# Design review: a minibinder against erythropoietin

The target was erythropoietin, with this sequence: MGVRVLGTPARLICDSRVLERYILEAKEAENVTMGCADGCSLSENITVPDTKVNFYAWRRKEVGQQAVEVWQGLALLSEAILQSQALLANSSQPSDTLRLHVDKAVSGLRSLTSLLRAMGVQREAVLPPDAASAAPLRTFTVDTLCKLFRIYSNFLRGKLKLYTGEACRRGDR

The starting minibinder was: NLLEEFLQSPEGQEFLEYFMFYYDQYDDDYYDGDGDGDDDDAEEDFAEFMQQFFMMFQDYVDRANN

In silico complex, binder last:
Amino acid sequence: MGVRVLGTPARLICDSRVLERYILEAKEAENVTMGCADGCSLSENITVPDTKVNFYAWRRKEVGQQAVEVWQGLALLSEAILQSQALLANSSQPSDTLRLHVDKAVSGLRSLTSLLRAMGVQREAVLPPDAASAAPLRTFTVDTLCKLFRIYSNFLRGKLKLYTGEACRRGDR
Amino acid sequence: NLLEEFLQSPEGQEFLEYFMFYYDQYDDDYYDGDGDGDDDDAEEDFAEFMQQFFMMFQDYVDRANN
């Protein structure tokens, strides 16, 4: 369900309701998967980015470095959630509810990626995963959908929200 | 009192919002809590948040005395 019907305006992500919608969807997915015992276990460990934020250090970090961490986190989470989608598709006991939430997260990450590009976050840099541009994010693994969606929610509420809020205020200067 | 001023400031409110979100989730193994310690990581995370608060407040005090 789109927030806007027209093409993606450059500052659509700056409407706080846009990001809050995706945050709510991620939290709903986390809550739903918390209640499903064995059905939410992943048959493989999935690599996820570290979403922990030291708020003091984050605010002192250059915006270019913040952008790199946001783009790396988006890429890692997109890959992780696509992997979970594939694992669910191969499950012998599939759940339509779990597939729905994973599909929503896939769509959400695609939409967020498009919104960030429309805002001009890259400043003409096309792909942030260039290893020459930044130190790699720390990663770890999760073995349940609940943990996966919690990481997704934490990323949205942490690095992404902090970064977009600051970027939007800078644009209003 | 400067502490109350800081907590009412936009910077202080932004920190508190993030802290409440993170504090709610700091005690778990969804990061890489590998299970070798039960909640040692949670204690370290809380100490890091307190250190962050102190550093933010000290910077606020330094600016107020500028």

All structures here were computed rather than measured, so every effect on binding should be read as a prediction.

## 1. E14Q/Y30W

E14Q/Y30W changed binder Glu14 in helix 2 and Tyr30 in the following loop. Neither had assignable contacts, because the starting design could not be placed reliably on the target. The pair was predicted to be neutral. Removing one charge and enlarging one ring left the placement uncertain, and the starting design remained the running best.

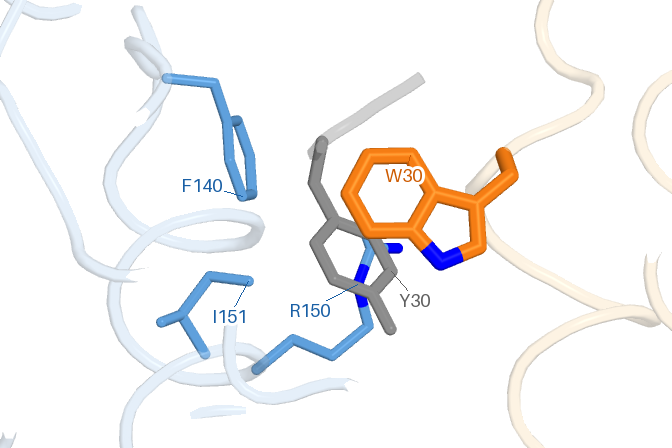
Y30W is shown near target Phe140, Arg150 and Ile151 (blue), with the old side chain gray, the new one orange and the old binder laid onto the new pose. Each close-up shows one of several predicted models, with close polar atoms joined by dashes; the text follows the consensus of the predictions, so the two can differ.

## 2. Y30F/M56L

Y30F/M56L removed the hydroxyl of binder Tyr30 and replaced Met56 in helix 3, both without established partners. Predicted affinity was about the same, and neither mutation was kept. Leu56 lay against target Phe55 and Tyr56, a reasonable setting for an aliphatic side chain, while Phe30 found no consistent contact.

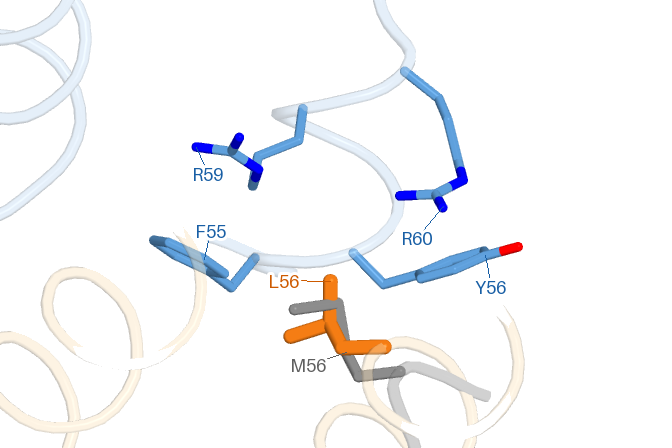
M56L is shown with target Phe55, Tyr56, Arg59 and Arg60.

## 3. A47M/M55L

A47M/M55L altered binder Ala47 and Met55, two helix 3 residues whose contacts were undefined. The variant was expected to bind about as well as the running best and was set aside. It also lacked a dependable binding mode, so it revealed little about either position.

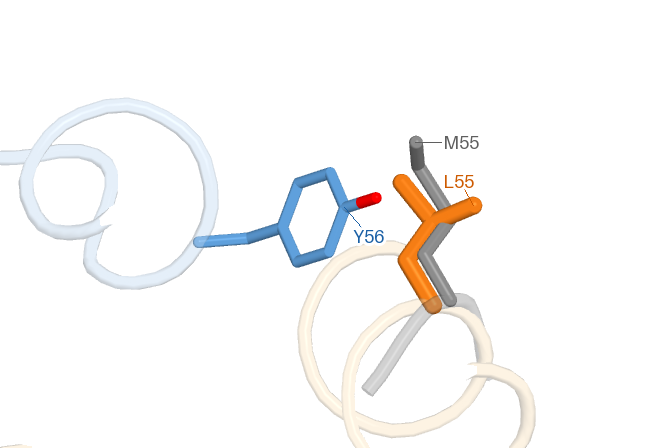
M55L is shown with target Tyr56.

## 4. E11V

E11V exchanged binder Glu11 in helix 2, which had no known partner, for a small branched hydrophobe. The mutation was predicted to be neutral and was not retained. Val11 rested against target Arg59, a contact that apparently added little in this background.

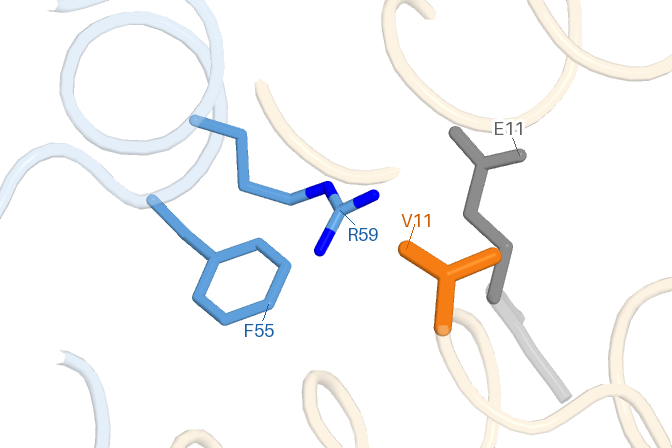
E11V is shown with target Phe55 and Arg59.

## 5. Y31N

Y31N put a small amide in place of binder Tyr31, a loop residue with no assignable contact. Predicted binding was essentially unchanged. The variant's position on the target was still unresolved, and the starting design stayed the running best.

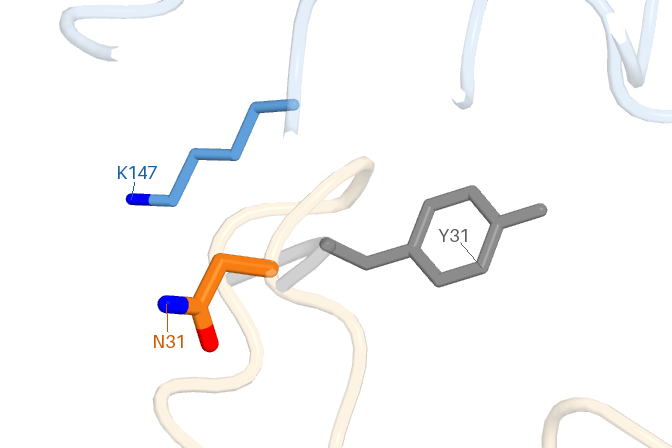
Y31N is shown near target Lys147, with the old binder laid onto the new pose.

## 6. Y18F/Q25E

Y18F/Q25E removed the hydroxyl from binder Tyr18 in helix 2 and made loop residue Gln25 acidic. Neither old residue had defined contacts. The pair was predicted to strengthen binding and became the running best.

Phe18 settled against target Val53, Phe55 and Leu162, whereas Glu25 only grazed target Lys27. A nonpolar patch plausibly suits phenylalanine because it avoids the cost of burying a hydroxyl, although the two mutations were not tested separately.

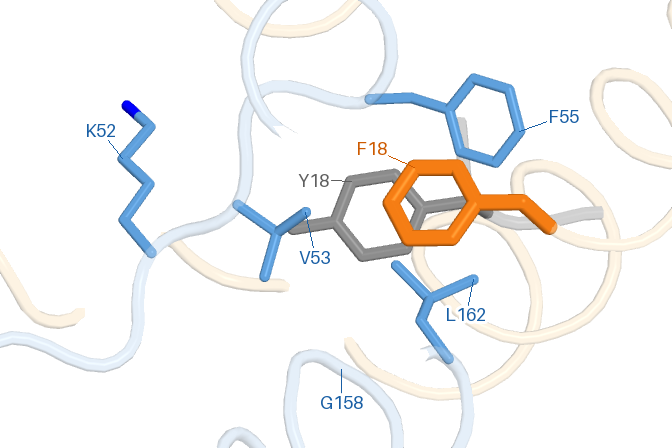
Y18F is shown with target Lys52, Val53, Phe55, Gly158 and Leu162.

## 7. F18A/F19Y

F18A/F19Y changed adjacent residues in binder helix 2. Phe18 had contacted target Val53, Phe55 and Leu162, while Phe19 had no regular partner. The variant was predicted to bind much more weakly and was dropped. It could no longer be placed reliably. Loss of the ring covering the hydrophobic patch was the likeliest cause, though Tyr19 may have contributed.

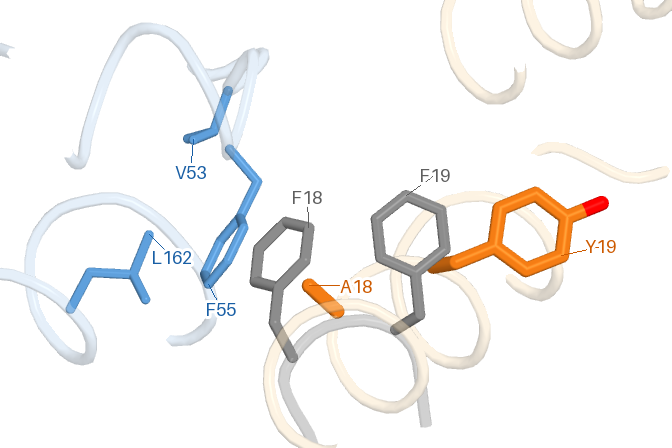
F18A/F19Y is shown with target Val53, Phe55 and Leu162.

## 8. M56L

M56L, this time alone, replaced binder Met56, which now lay against target Phe55, Tyr56 and Arg59. Predicted affinity was higher, and the mutation was carried forward.

Leu56 kept the two aromatic partners but not Arg59. Elsewhere, binder Glu11 gained a salt bridge to target Arg60, and binder Arg63 came close to that same positive charge. Leucine is less flexible than methionine and may fit the rings at a lower entropic cost. Its neutral prediction alongside Y30F in variant 2 suggested that the benefit depended on the rest of the binder.

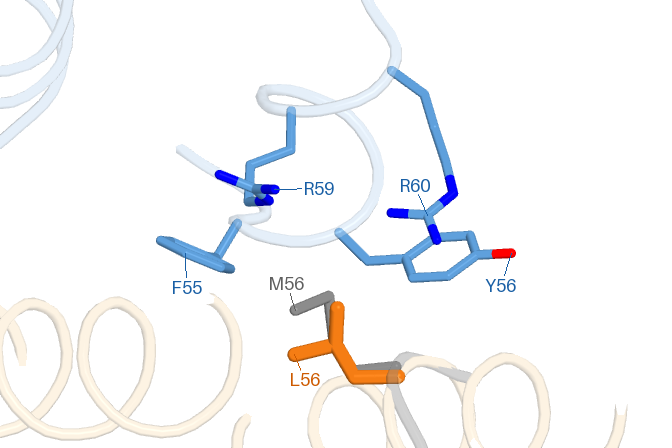
M56L is shown with target Phe55, Tyr56, Arg59 and Arg60.

## 9. D45E

D45E lengthened binder Asp45, a helix 3 residue with no persistent target contact. The mutation was predicted to be beneficial and joined the running best. Glu45 also had no lasting partner, so contacts did not explain the gain. Glutamate's greater helix propensity was one possible reason.

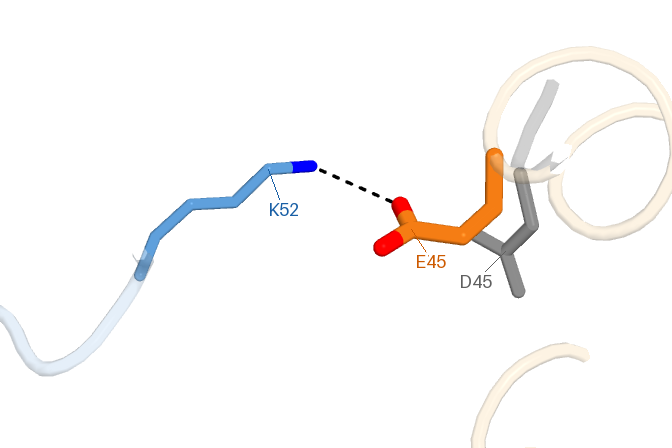
D45E is shown with target Lys52.

## 10. E11V/E14A

E11V/E14A removed two acids from binder helix 2. In the running best, Glu11 lay against target Arg59 and formed a salt bridge with it. Glu14 touched target Phe55 and paired with Arg59 and Arg169, but also sat near target Glu166. The variant was expected to be a stronger binder, and both mutations were kept.

Val11 maintained contact with Arg59, and Ala14 only brushed Phe55. Exposed salt bridges can be worth little, and removing charge from beside an aromatic ring and another acid may have outweighed their loss. E11V alone had been tested only in the starting design, so the credit could not be divided.

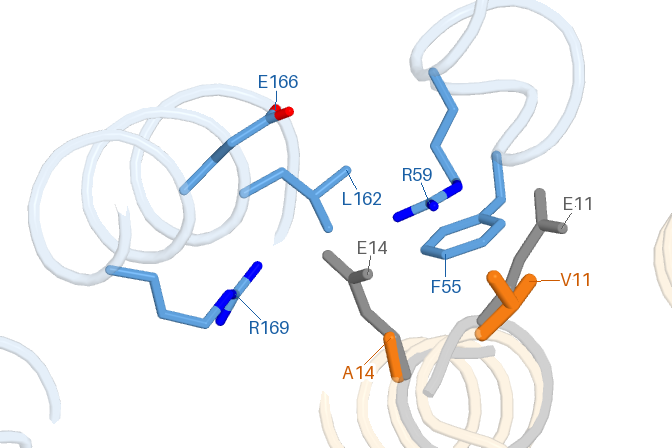
E11V/E14A is shown with target Phe55, Arg59, Leu162, Glu166 and Arg169.

## 11. D28R

D28R reversed the charge of binder Asp28, a loop residue in marginal contact with target Arg150. It was predicted to be neutral and was not adopted. Arg28 made no consistent contact, suggesting that charge at this peripheral position mattered little.

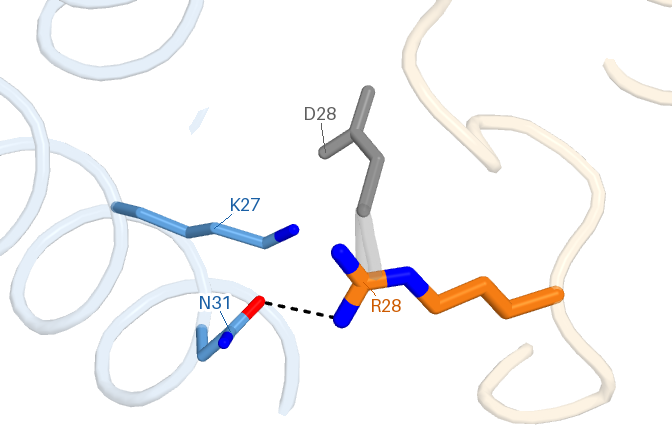
D28R is shown near target Lys27 and Asn31, with the old binder laid onto the new pose.

## 12. F21H/Q52H

F21H/Q52H placed histidines in binder helices 2 and 3. Phe21 had leaned on target Lys161 and made a backbone hydrogen bond to target Arg157. Gln52 had touched target Asn54 and hydrogen-bonded to the backbone of target Phe55. Predicted affinity was far lower, and the running best stood.

The variant had no well-defined binding mode. Histidine is more polar than phenylalanine and presents hydrogen-bonding groups differently from glutamine, so either mutation could have disrupted the interface.

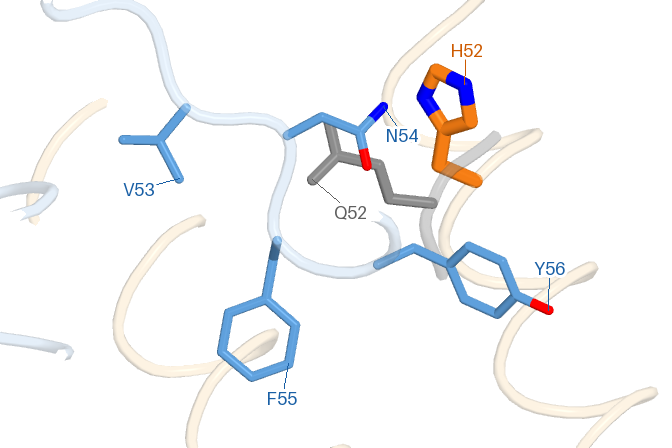
Q52H is shown near target Val53, Asn54, Phe55 and Tyr56, with the variant laid onto the earlier design's pose.

## 13. F21M/D29T/Y30W/D32F

F21M/D29T/Y30W/D32F changed binder Phe21, which contacted target Arg157 and Lys161, and three loop residues. Of those, only Tyr30 had regular partners, target Lys147 and Arg150. The combination was predicted to weaken binding greatly and was discarded.

Met21 still engaged Arg157 and Lys161, but none of the new loop residues held a contact. The binder shifted: its Tyr22 lost interactions with target Val53 and Arg157, while its Tyr31 gained a hydrogen bond to target Glu30. The lost Tyr22 and Tyr30 contacts may explain the result, but no single mutation could be blamed.

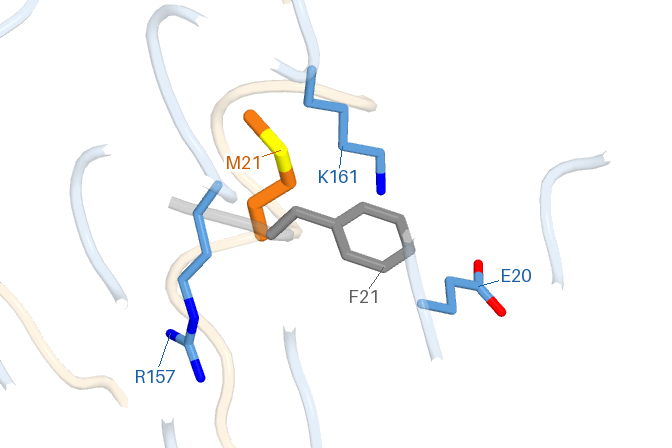
F21M is shown with target Glu20, Arg157 and Lys161.

## 14. P10F/D24E/D32E/M55L

P10F/D24E/D32E/M55L spanned binder helix 2, the loop and helix 3. Pro10 and Asp32 had no stable contacts, Asp24 sat near the like charge of target Glu30, and Met55 touched target Tyr56. The variant was predicted to bind more tightly and became the running best.

In a shifted pose, Phe10 lay across target Lys161, Leu162, Gly165 and Arg169. Glu24, still near Glu30, formed a salt bridge with target Lys27 and a backbone hydrogen bond to target Arg150. Leu55 stayed on Tyr56, and Glu32 had no partner. Binder Glu17 and Phe18 gained contacts with target Arg157, although Phe18 left Leu162, and binder Phe21 lost its hydrogen bond and its Lys161 contact.

Glycine leaves room on a helix surface, so a ring covering Gly165 plausibly helped, as might the new salt bridge. Neither effect was isolated.

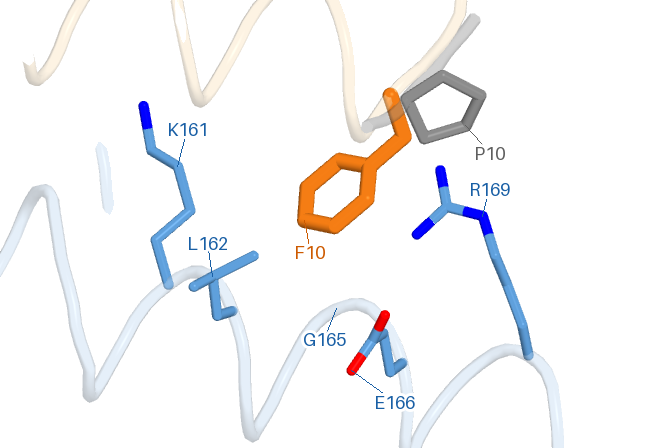
P10F is shown near target Lys161, Leu162, Gly165, Glu166 and Arg169, with the old binder laid onto the new pose.

## 15. A14E/Q58R

A14E/Q58R changed binder Ala14, now seated against target Phe55, and Gln58, a helix 3 residue without a consistent partner. The variant was expected to be a much weaker binder and was not kept.

Glu14 retained the Phe55 contact and paired with target Arg169, while Arg58 only skimmed target Tyr56. The binder moved, and its Phe18 and Phe21 recovered earlier contacts, but its Phe10 lost target Lys161, Leu162 and Gly165. The longer, charged residue one turn away may have displaced that ring.

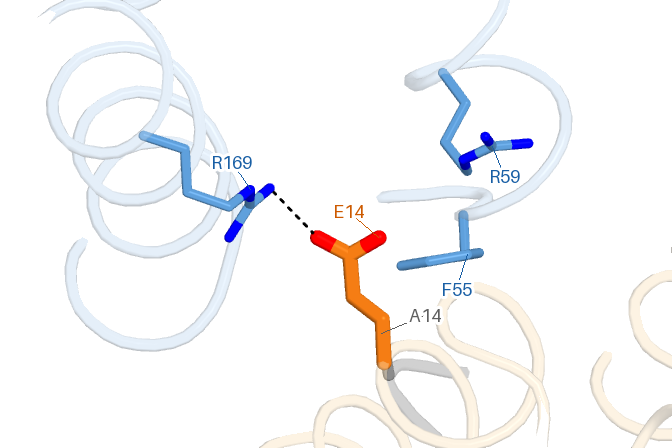
A14E is shown near target Phe55, Arg59 and Arg169, with the old binder laid onto the new pose.

## 16. A14E/Y26I

A14E/Y26I replaced binder Ala14, on target Phe55, and loop residue Tyr26, on target Arg150. The pair was predicted to be strongly deleterious, leaving the running best unchanged.

Glu14 touched Phe55 and formed salt bridges with target Arg59 and Arg169, but approached target Glu166. Ile26 did not hold the Arg150 contact. The pose shifted again, and binder Phe10 lost the same partners as in variant 15. This repetition implicated Glu14, consistent with variant 10, although A14E was never tested alone.

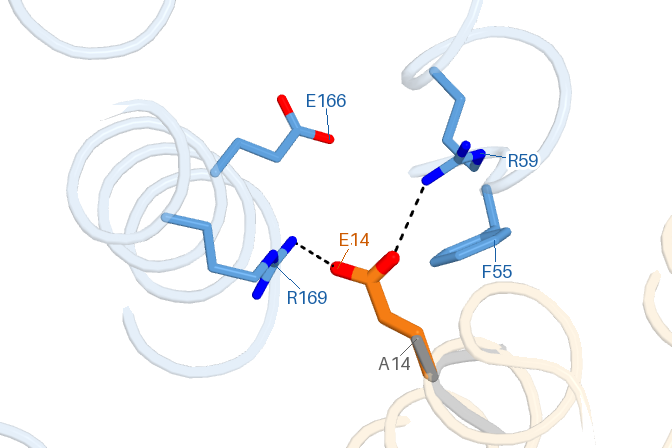
A14E is shown near target Phe55, Arg59, Glu166 and Arg169, with the old binder laid onto the new pose.

## The final design

Variant 14 was the best overall, carrying P10F/E11V/E14A/Y18F/D24E/Q25E/D32E/D45E/M55L/M56L. It was predicted to bind far more tightly than the starting design, and its interface was modeled with confidence.

Its sequence was: NLLEEFLQSFVGQAFLEFFMFYYEEYDDDYYEGDGDGDDDDAEEEFAEFMQQFFLLFQDYVDRANN

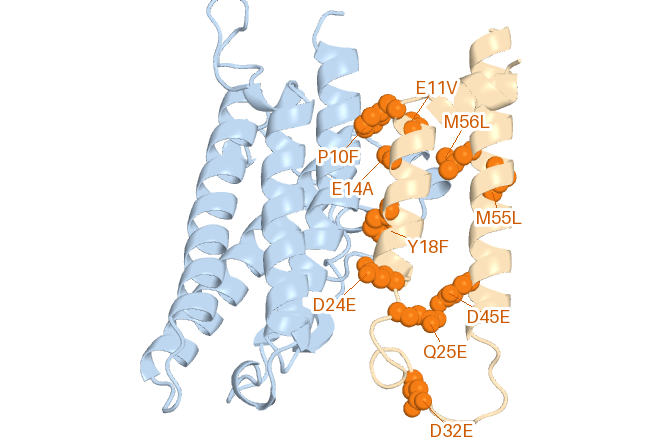
The final complex is shown with the target pale blue, the binder pale orange and the side chains that differ from the start as orange spheres.

## What erythropoietin wants from a binder

The predictions favored hydrophobic coverage of target Phe55, Tyr56 and the neighboring helix. On binder helix 2, this meant phenylalanine at 18, against target Val53, Phe55 and Gly158, and at 10, over target Leu162 and Gly165. Between them, small uncharged residues were preferred, valine at 11 and alanine at 14, beside Phe15 on target Phe55. On helix 3, the favored design had leucines at 55 and 56 against target Tyr56, with the clearest evidence for Leu56, and Gln52 hydrogen-bonded to the target backbone.

Around this core, binder Phe21, Tyr22 and Tyr26 rested on target lysines and arginines. Binder acids complemented the basic rim: Glu17 paired with target Arg157 and Lys161, Glu24 with Lys27, Glu48 with Lys52, and Asp59 with Arg59. None of these rim contacts was tested individually. Glutamate was also preferred to aspartate at binder position 45, despite lacking a partner.

The predictions disfavored variants that truncated binder Phe18, returned glutamate to position 14, or replaced Phe21, Tyr26 or Gln52, though each of those changes came with others. Extra salt bridges did not rescue predicted binding when aromatic packing was lost.